The target was an ester cyclase from an unclassified Bradyrhizobium, possibly a single domain of it.

Target sequence: MSEDNKSVVGRWFKEFWGNPWNPRIINELATADIVVHYPMHEPKRGRTAVLSFMTEFREAFPDLNFWGVGDLIAEGDYVVGRWEGGGTHTGPAFSDFRLGSIPAASGRKMKFAGTTVLRLQQGRIAEELGQEDALSAMLQLGLIRLPEAIEAQGRPGGPLPSGWNNMPGSPEAGR

Starting minibinder: MPELILSKALKILIHVDDDGDIEVFPFNSSNREKIKKLIDELLENGDITSEEAEAFIASLERRYSR

Structure prediction before any mutation:
């Protein structure tokens, strides 16, 4: 059971999320009412919504590729996997990010990681719920920026005041 | 209701039929006539407009005009 579920998830990551993309695999490996949710995006429910999402994503990022890292973990109907991936935005404007749109062919690259929990139902994926490093992706794509004073000038607050060592024995306290 | 996902950039047409089954048609010489027949059938049945059908055919022919 869990070995079969790991095999399904392994094929799904490789063929639906990998490169080249095999859209046909959704018919074999997903339930009709599959939910795919990665927080950078709104949830996608059903095979058509998931296919439309992946089509638009790969139009915008033609080199899109995600791959598993480490072993899959399985218990009961659940499989958990870690992954890395990304792509280069050389295609049309892309507006499926919750934070906003990126204009066509920005040339920006993204590479990021995440962990995804999948629930299988009778050997087919029913839920794919991920937690991705959205901070990295959104910074790399220019949808968010770090405050310039923090990045350019170092950490807010600076070093601790020298008062910590004005007790003659802080380095000397055990002395 | 049947749904179509057309991607000129990926060079595919994806058809979701009334039963929810997925059929994928890559743009190649063996699928050209199948894709045209599917678009004609959808137009005849009233599932797409003539403007939609014309747009799909134009996208298909640009693929093969290279």
């Amino acid at each position: 059971m869990s070995e079969d579920n790991k095999s399904v998830v392994g094929r799904w990551f490789k063929e639906f999320w990998g490169n080249p993309w095999n859209p046909r695999i959704i018919n074999e490996l997903a339930t009709a009412d599959i939910v795919v949710h990665y927080p950078m995006h709104e949830p996608k429910r059903g095979r058509t919504a998931v296919l439309s999402f992946m089509t638009e994503f790969r139009e915008a990022f033609p080199d899109l590729n995600f791959w598993g890292v480490g072993d899959l973990i399985a218990e009961g109907d659940y499989v958990v996997g870690r992954w890395e991936g990304g792509g280069t935005h050389t295609g049309p404007a892309f507006s499926d990010f919750r934070l906003g749109s990126i204009p066509a062919a920005s040339g920006r690259k993204m590479k990021f990681a995440g962990t995804t929990v999948l629930r299988l139902q009778q050997g087919r994926i029913a839920e794919e719920l991920g937690q991705e490093d959205a901070l990295s992706a959104m910074l790399q794509l220019g949808l968010i920026r770090l405050p310039e004073a923090i990045e350019a000038q170092g950490r807010p607050g600076g070093p601790l005041p020298s008062g910590w060592n004005n007790m003659p024995g802080s380095p000397e306290a055990g002395r | 209701m049947p749904e179509l996902i057309l991607s000129k950039a990926l060079k595919i047409l994806i058809h979701v039929d009334d039963d929810g089954d997925i059929e994928v048609f890559p743009f190649n010489s063996s699928n050209r006539e199948k894709i045209k027949k599917l678009i004609d059938e959808l137009l005849e049945n009233g599932d797409i407009t003539s403007e939609e059908a014309e747009a799909f055919i134009a996208s298909l022919e640009r693929r093969y005009s290279r």

All structures and binding outcomes described here came from computation rather than measurement.

The first step combined three binder edits, Glu3→Asn, Ser7→Lys and Leu10→Tyr. Benchmarked against the starting design, the variant ranked far lower for predicted binding. In that parent, Glu3 hydrogen-bonded to the target's Thr48 and Ser7 to its Glu59, while the loop residue Leu10 lay against the target's Trp21, Thr55, Arg58 and Glu59. The variant could not be placed reliably. Lysine beside a glutamate looks attractive, but it cannot reproduce a short hydroxyl's geometry, and tyrosine needs more room than leucine. Any of the three could have been responsible.

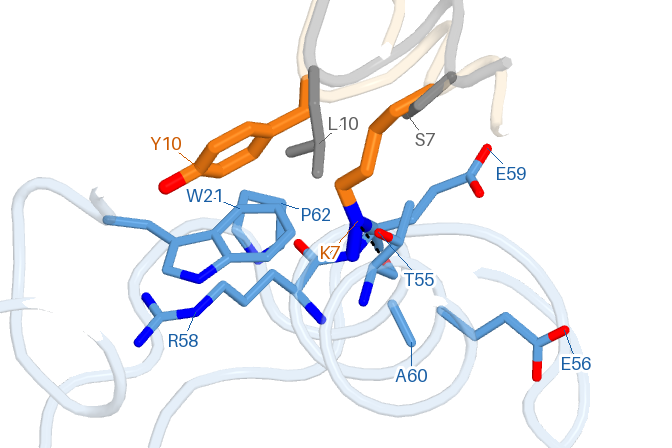
Leu10→Tyr and Ser7→Lys near the target's Trp21, Thr55, Arg58 and Glu59, with old side chains gray, new ones orange and target residues blue. Only one of the repeated predictions is pictured each time, with dashes for its possible hydrogen bonds; the text follows the consensus of the predictions, so the two can differ.

Next came Ile5→Leu, in the binder's first strand. According to the prediction, this variant bound far worse than the parent. Ile5 had rested on the target's helical residues Leu51, Ser52 and Thr55, and with leucine no convincing complex emerged. The two are equally large and similarly hydrophobic, so shape was the likely issue: isoleucine branches at the β-carbon, which suits a strand and puts its bulk close to the backbone.

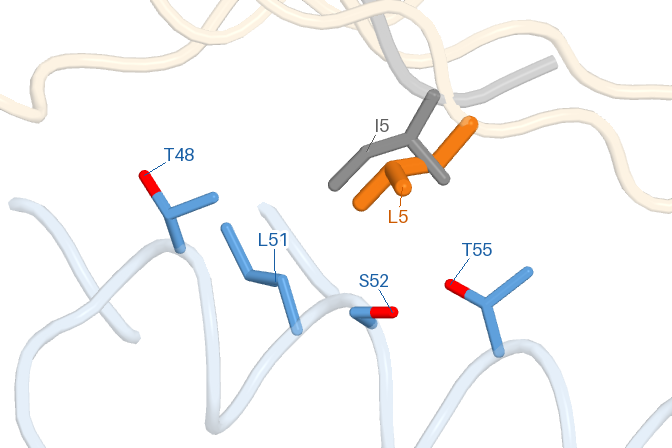
Ile5→Leu beside the target's Thr48, Leu51, Ser52 and Thr55.

With Leu6→Asn, predicted recognition of the target continued essentially unaltered, and the parent was retained. Both side chains only grazed the target's Glu59. Neighbors in a strand point in opposite directions, which probably let this position turn polar without disturbing the contacts of binder residues 5 and 7.

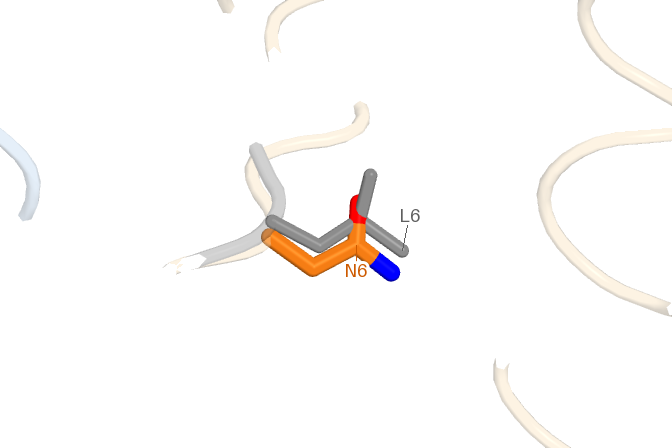
Leu6→Asn, with no target residue close enough to be drawn.

For the variant carrying Ser7→Thr, Leu10→Val and Val24→Ile, computed affinity fell steeply relative to the parent. Besides the contacts of Ser7 and Leu10, this step put at risk those of the binder's Val24, which sat against the target's Pro23 and Arg24 and made a backbone hydrogen bond to the latter. The new binding geometry was too uncertain to read. Each edit added or removed just one carbon, suggesting a close fit at one or more of these sites.

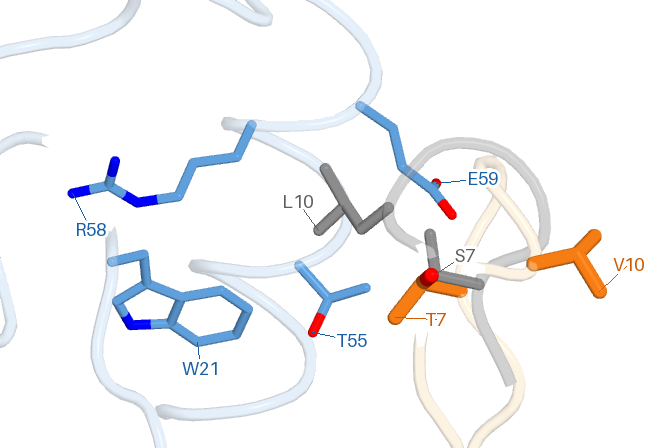
Leu10→Val and Ser7→Thr, laid onto the parent's pose, near the target's Trp21, Thr55, Arg58 and Glu59.

Set against the parent, the Ile22→Phe variant ranked far lower for modelled binding. Ile22, in the binder's third strand, had fitted among the target's Ile26, Asn27 and Leu51, whereas the phenylalanine variant found no dependable placement. A hydrophobic residue makes sense there, but a rigid ring was probably too large or the wrong shape.

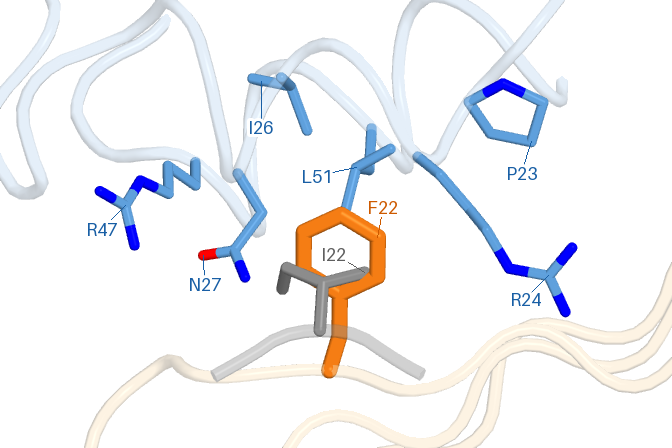
Ile22→Phe among the target's Ile26, Asn27, Arg47 and Leu51.

The following step brought together Ile14→Trp, Val16→Thr and Gly20→Val, and the prediction had it binding much worse than the parent. In the binder's second strand, Ile14 had touched the target's Leu51 and Val16 had skimmed Thr48, while Gly20 lay at the margin of the target's Asn27 and Arg47. No trustworthy complex was obtained. Crowding by tryptophan was plausible, but so was backbone strain from replacing glycine with a β-branched residue.

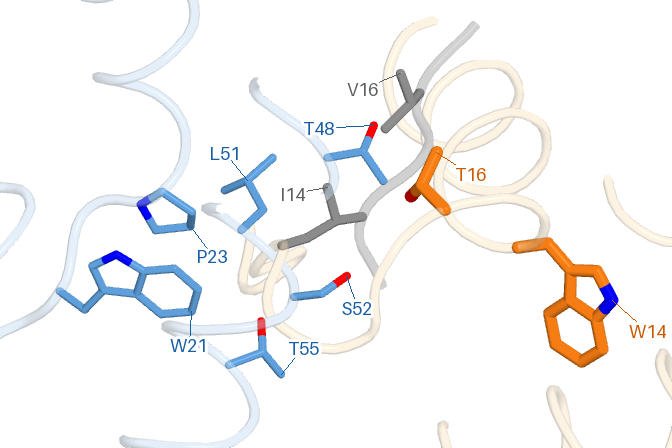
Val16→Thr and Ile14→Trp, laid onto the parent's pose, near the target's Trp21, Pro23, Thr48 and Leu51.

Once Asp21→Leu was made, predicted recognition deteriorated sharply. The binder's Asp21 had only brushed the target's Asn27, so direct contacts did not explain why the variant lacked a well-defined binding mode. The carboxylate may have supported the local fold, or offered a favorable charge near the target's Arg47.

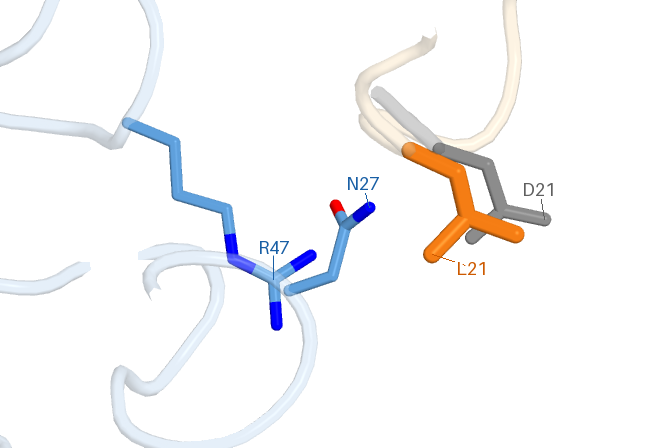
Asp21→Leu near the target's Asn27 and Arg47.

For the combination of Ala9→Lys, Gly20→Gln and Ile22→Val, computed affinity rose, and this variant became the parent. The binder's Lys9 kept alanine's contact with the target's Glu59 and also reached Pro92. Gln20 met the target's Ala32 and formed a backbone hydrogen bond with Arg47, where glycine had hardly engaged. Val22 preserved the contacts with the target's Ile26, Asn27 and Leu51, adding one with Arg47 and a backbone hydrogen bond to Asn27. The smaller valine may have let the strand settle closer, though no single edit could be credited.

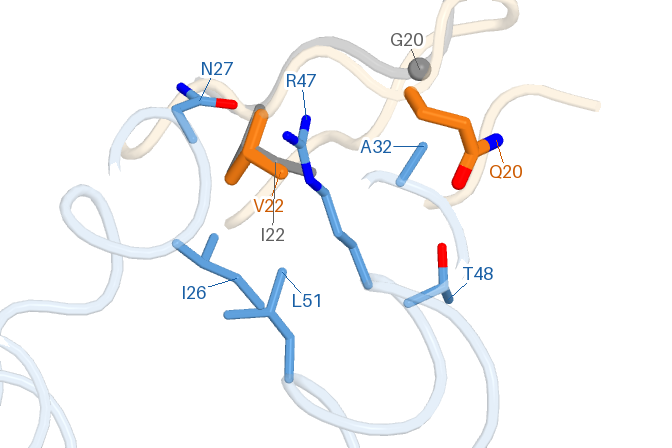
Ile22→Val and Gly20→Gln beside the target's Ile26, Asn27, Ala32, Arg47 and Leu51.

Compared with this new parent, Val22→Met ranked far lower for predicted binding. Methionine held on to the target's Ile26, Asn27 and Leu51, along with the backbone hydrogen bond, and traded Arg47 for Pro23 and Arg24. The binder's Asp21 even gained a salt bridge to the target's Arg47. The contacts therefore did not account for the loss. Taken with phenylalanine, the result suggested that position 22 preferred a compact, β-branched side chain.

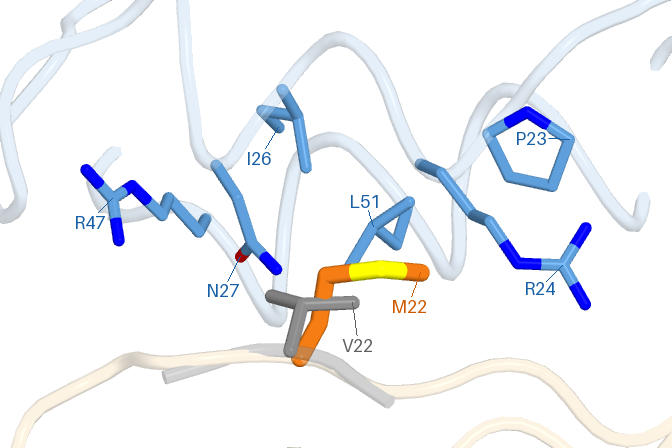
Val22→Met among the target's Pro23, Arg24, Ile26, Asn27, Arg47 and Leu51.

The variant with Lys9→Arg, Leu10→Phe and Gln20→Met was predicted to bind far worse than the parent. Its position on the target was unresolved, so I could not tell what became of the old contacts, including those of Lys9 with the target's Pro92 and Gln20 with its Ala32 and Arg47. An aromatic ring at binder position 10 had again accompanied a large loss, but again alongside other edits.

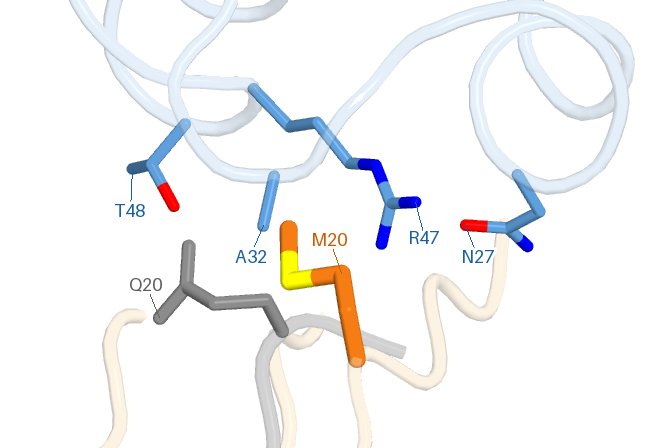
Gln20→Met near the target's Asn27, Ala32, Arg47 and Thr48.

When Asn28→Thr, Leu42→Met and Arg66→Gln were introduced, modelled recognition improved, and all three were carried forward. They lay in a binder loop, the first helix and the C-terminus, respectively, and none touched the target consistently before or after. The interface offered no explanation, though an effect on the binder's own fold was possible.

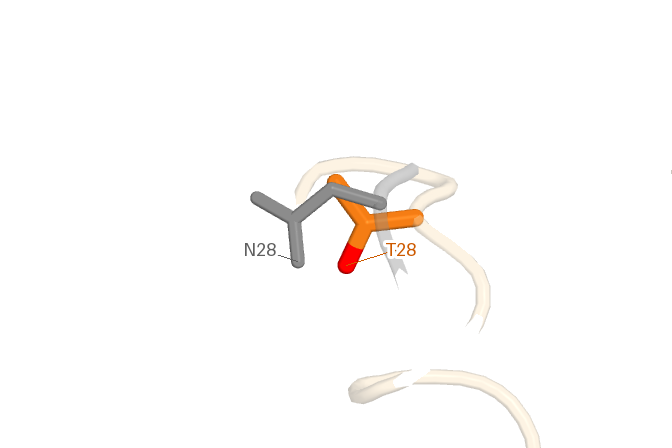
Asn28→Thr, with no target residue within drawing range.

For the variant with Glu3→Asp, Lys9→Arg and Leu10→Glu, predicted affinity fell relative to the parent. The shorter Asp3 lost contact with the target's Thr48. Arg9 exchanged lysine's packing against the target's Glu59 and Pro92 for a contact with Pro62 and a backbone hydrogen bond to Glu59, and the binder's Lys8 gained such a bond too. Of leucine's target partners, Glu10 kept only Trp21. The new hydrogen bonds apparently did not repay the lost packing, and a carboxylate near the target's Glu59 may have added repulsion.

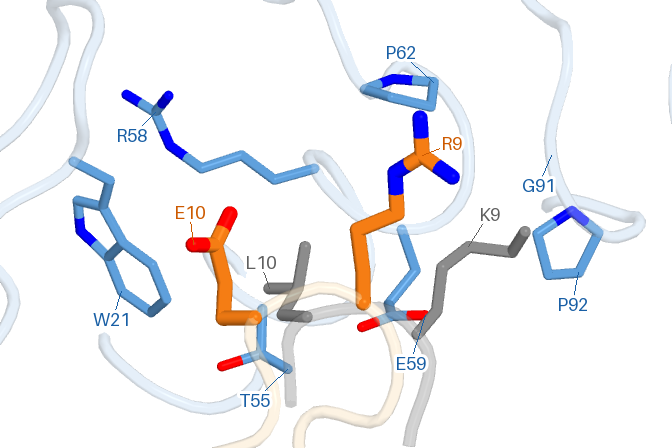
Leu10→Glu and Lys9→Arg near the target's Trp21, Thr55, Arg58, Glu59, Pro62 and Pro92.

Benchmarked against the parent, Arg63→Phe ranked higher for computed binding and was adopted. Neither residue, in the binder's second helix, made lasting contact with the target. Phenylalanine might have improved packing within the binder, but the contacts left the gain unexplained.

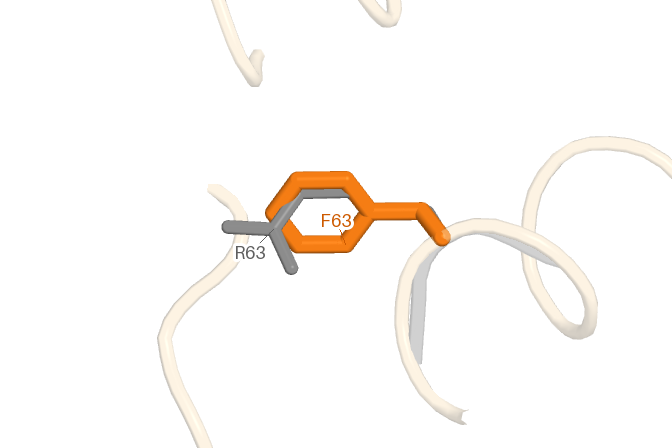
Arg63→Phe, with no target residue near enough to show.

According to the prediction, Ile57→Leu bound about as well as the parent, which stayed in place. This second-helix position was clear of the target with either side chain. The same swap had been very costly at binder position 5, so how conservative it was seemed to depend on its surroundings.

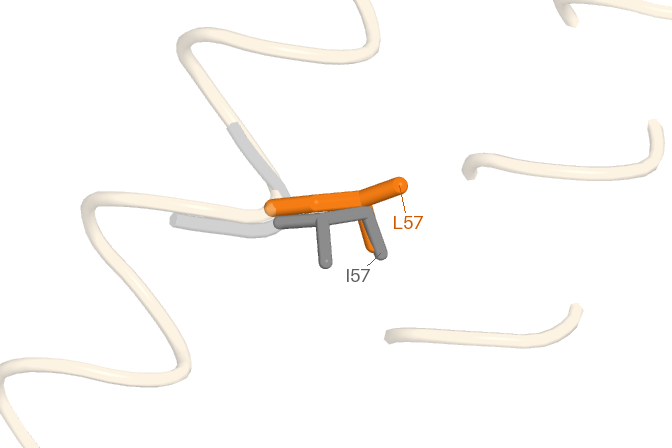
Ile57→Leu, with no target residue close enough to appear.

With Ile12→Ala, predicted recognition deteriorated. In the parent, this second-strand isoleucine leaned on the target's Trp21, which alanine no longer reached. The neighboring binder residues shifted too: Ser7 lost its hydrogen bond to the target's Glu59, and Lys9 its packing against Glu59 and Pro92. Lys8 and Lys9 gained backbone hydrogen bonds to Glu59, and Lys9 bonded to the backbone of the target's Pro62. Ile12 probably both covered the tryptophan and braced the loop.

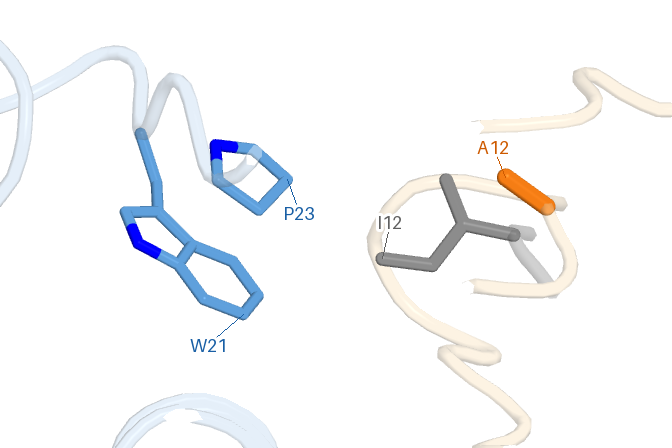
Ile12→Ala beside the target's Trp21 and Pro23.

The best design overall carried Ala9→Lys, Gly20→Gln, Ile22→Val, Asn28→Thr, Leu42→Met, Arg63→Phe and Arg66→Gln. It ranked far above the start for predicted binding, with a confidently modelled interface.

Final sequence: MPELILSKKLKILIHVDDDQDVEVFPFTSSNREKIKKLIDEMLENGDITSEEAEAFIASLERFYSQ

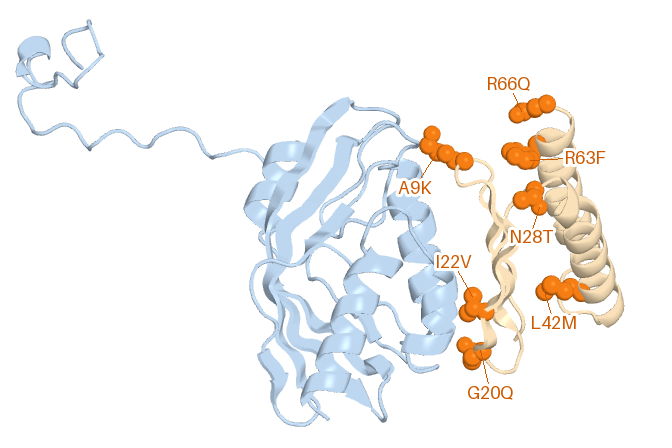
The final complex, with the target pale blue, the binder pale orange and side chains that differ from the start as orange spheres.

For this target, the predictions favored closely fitted aliphatic side chains on the binder's strands and first loop. These were Ile5 against the target's Leu51, Ser52 and Thr55; Leu10, Ile12 and Ile14 around its Trp21; Val22 against its Ile26, Asn27 and Leu51; and Val24 against its Pro23 and Arg24. Polar binder residues completed the interface, with Glu3 at the target's Thr48, a small hydroxyl at position 7 bonding to Glu59, Lys9 reaching Pro92, and Gln20 beside Ala32. Backbone hydrogen bonds tied binder positions 20, 22 and 24 to the target's Arg47, Asn27 and Arg24.

Single edits argued against leucine at binder positions 5 and 21, alanine at 12, and phenylalanine or methionine at 22. Replacing Ser7 or Leu10, or enlarging Ile14 or Val24, looked risky, but only within combined edits. Extra hydrogen bonds or a salt bridge did not guarantee better predicted binding, and some gains came from positions away from the target altogether.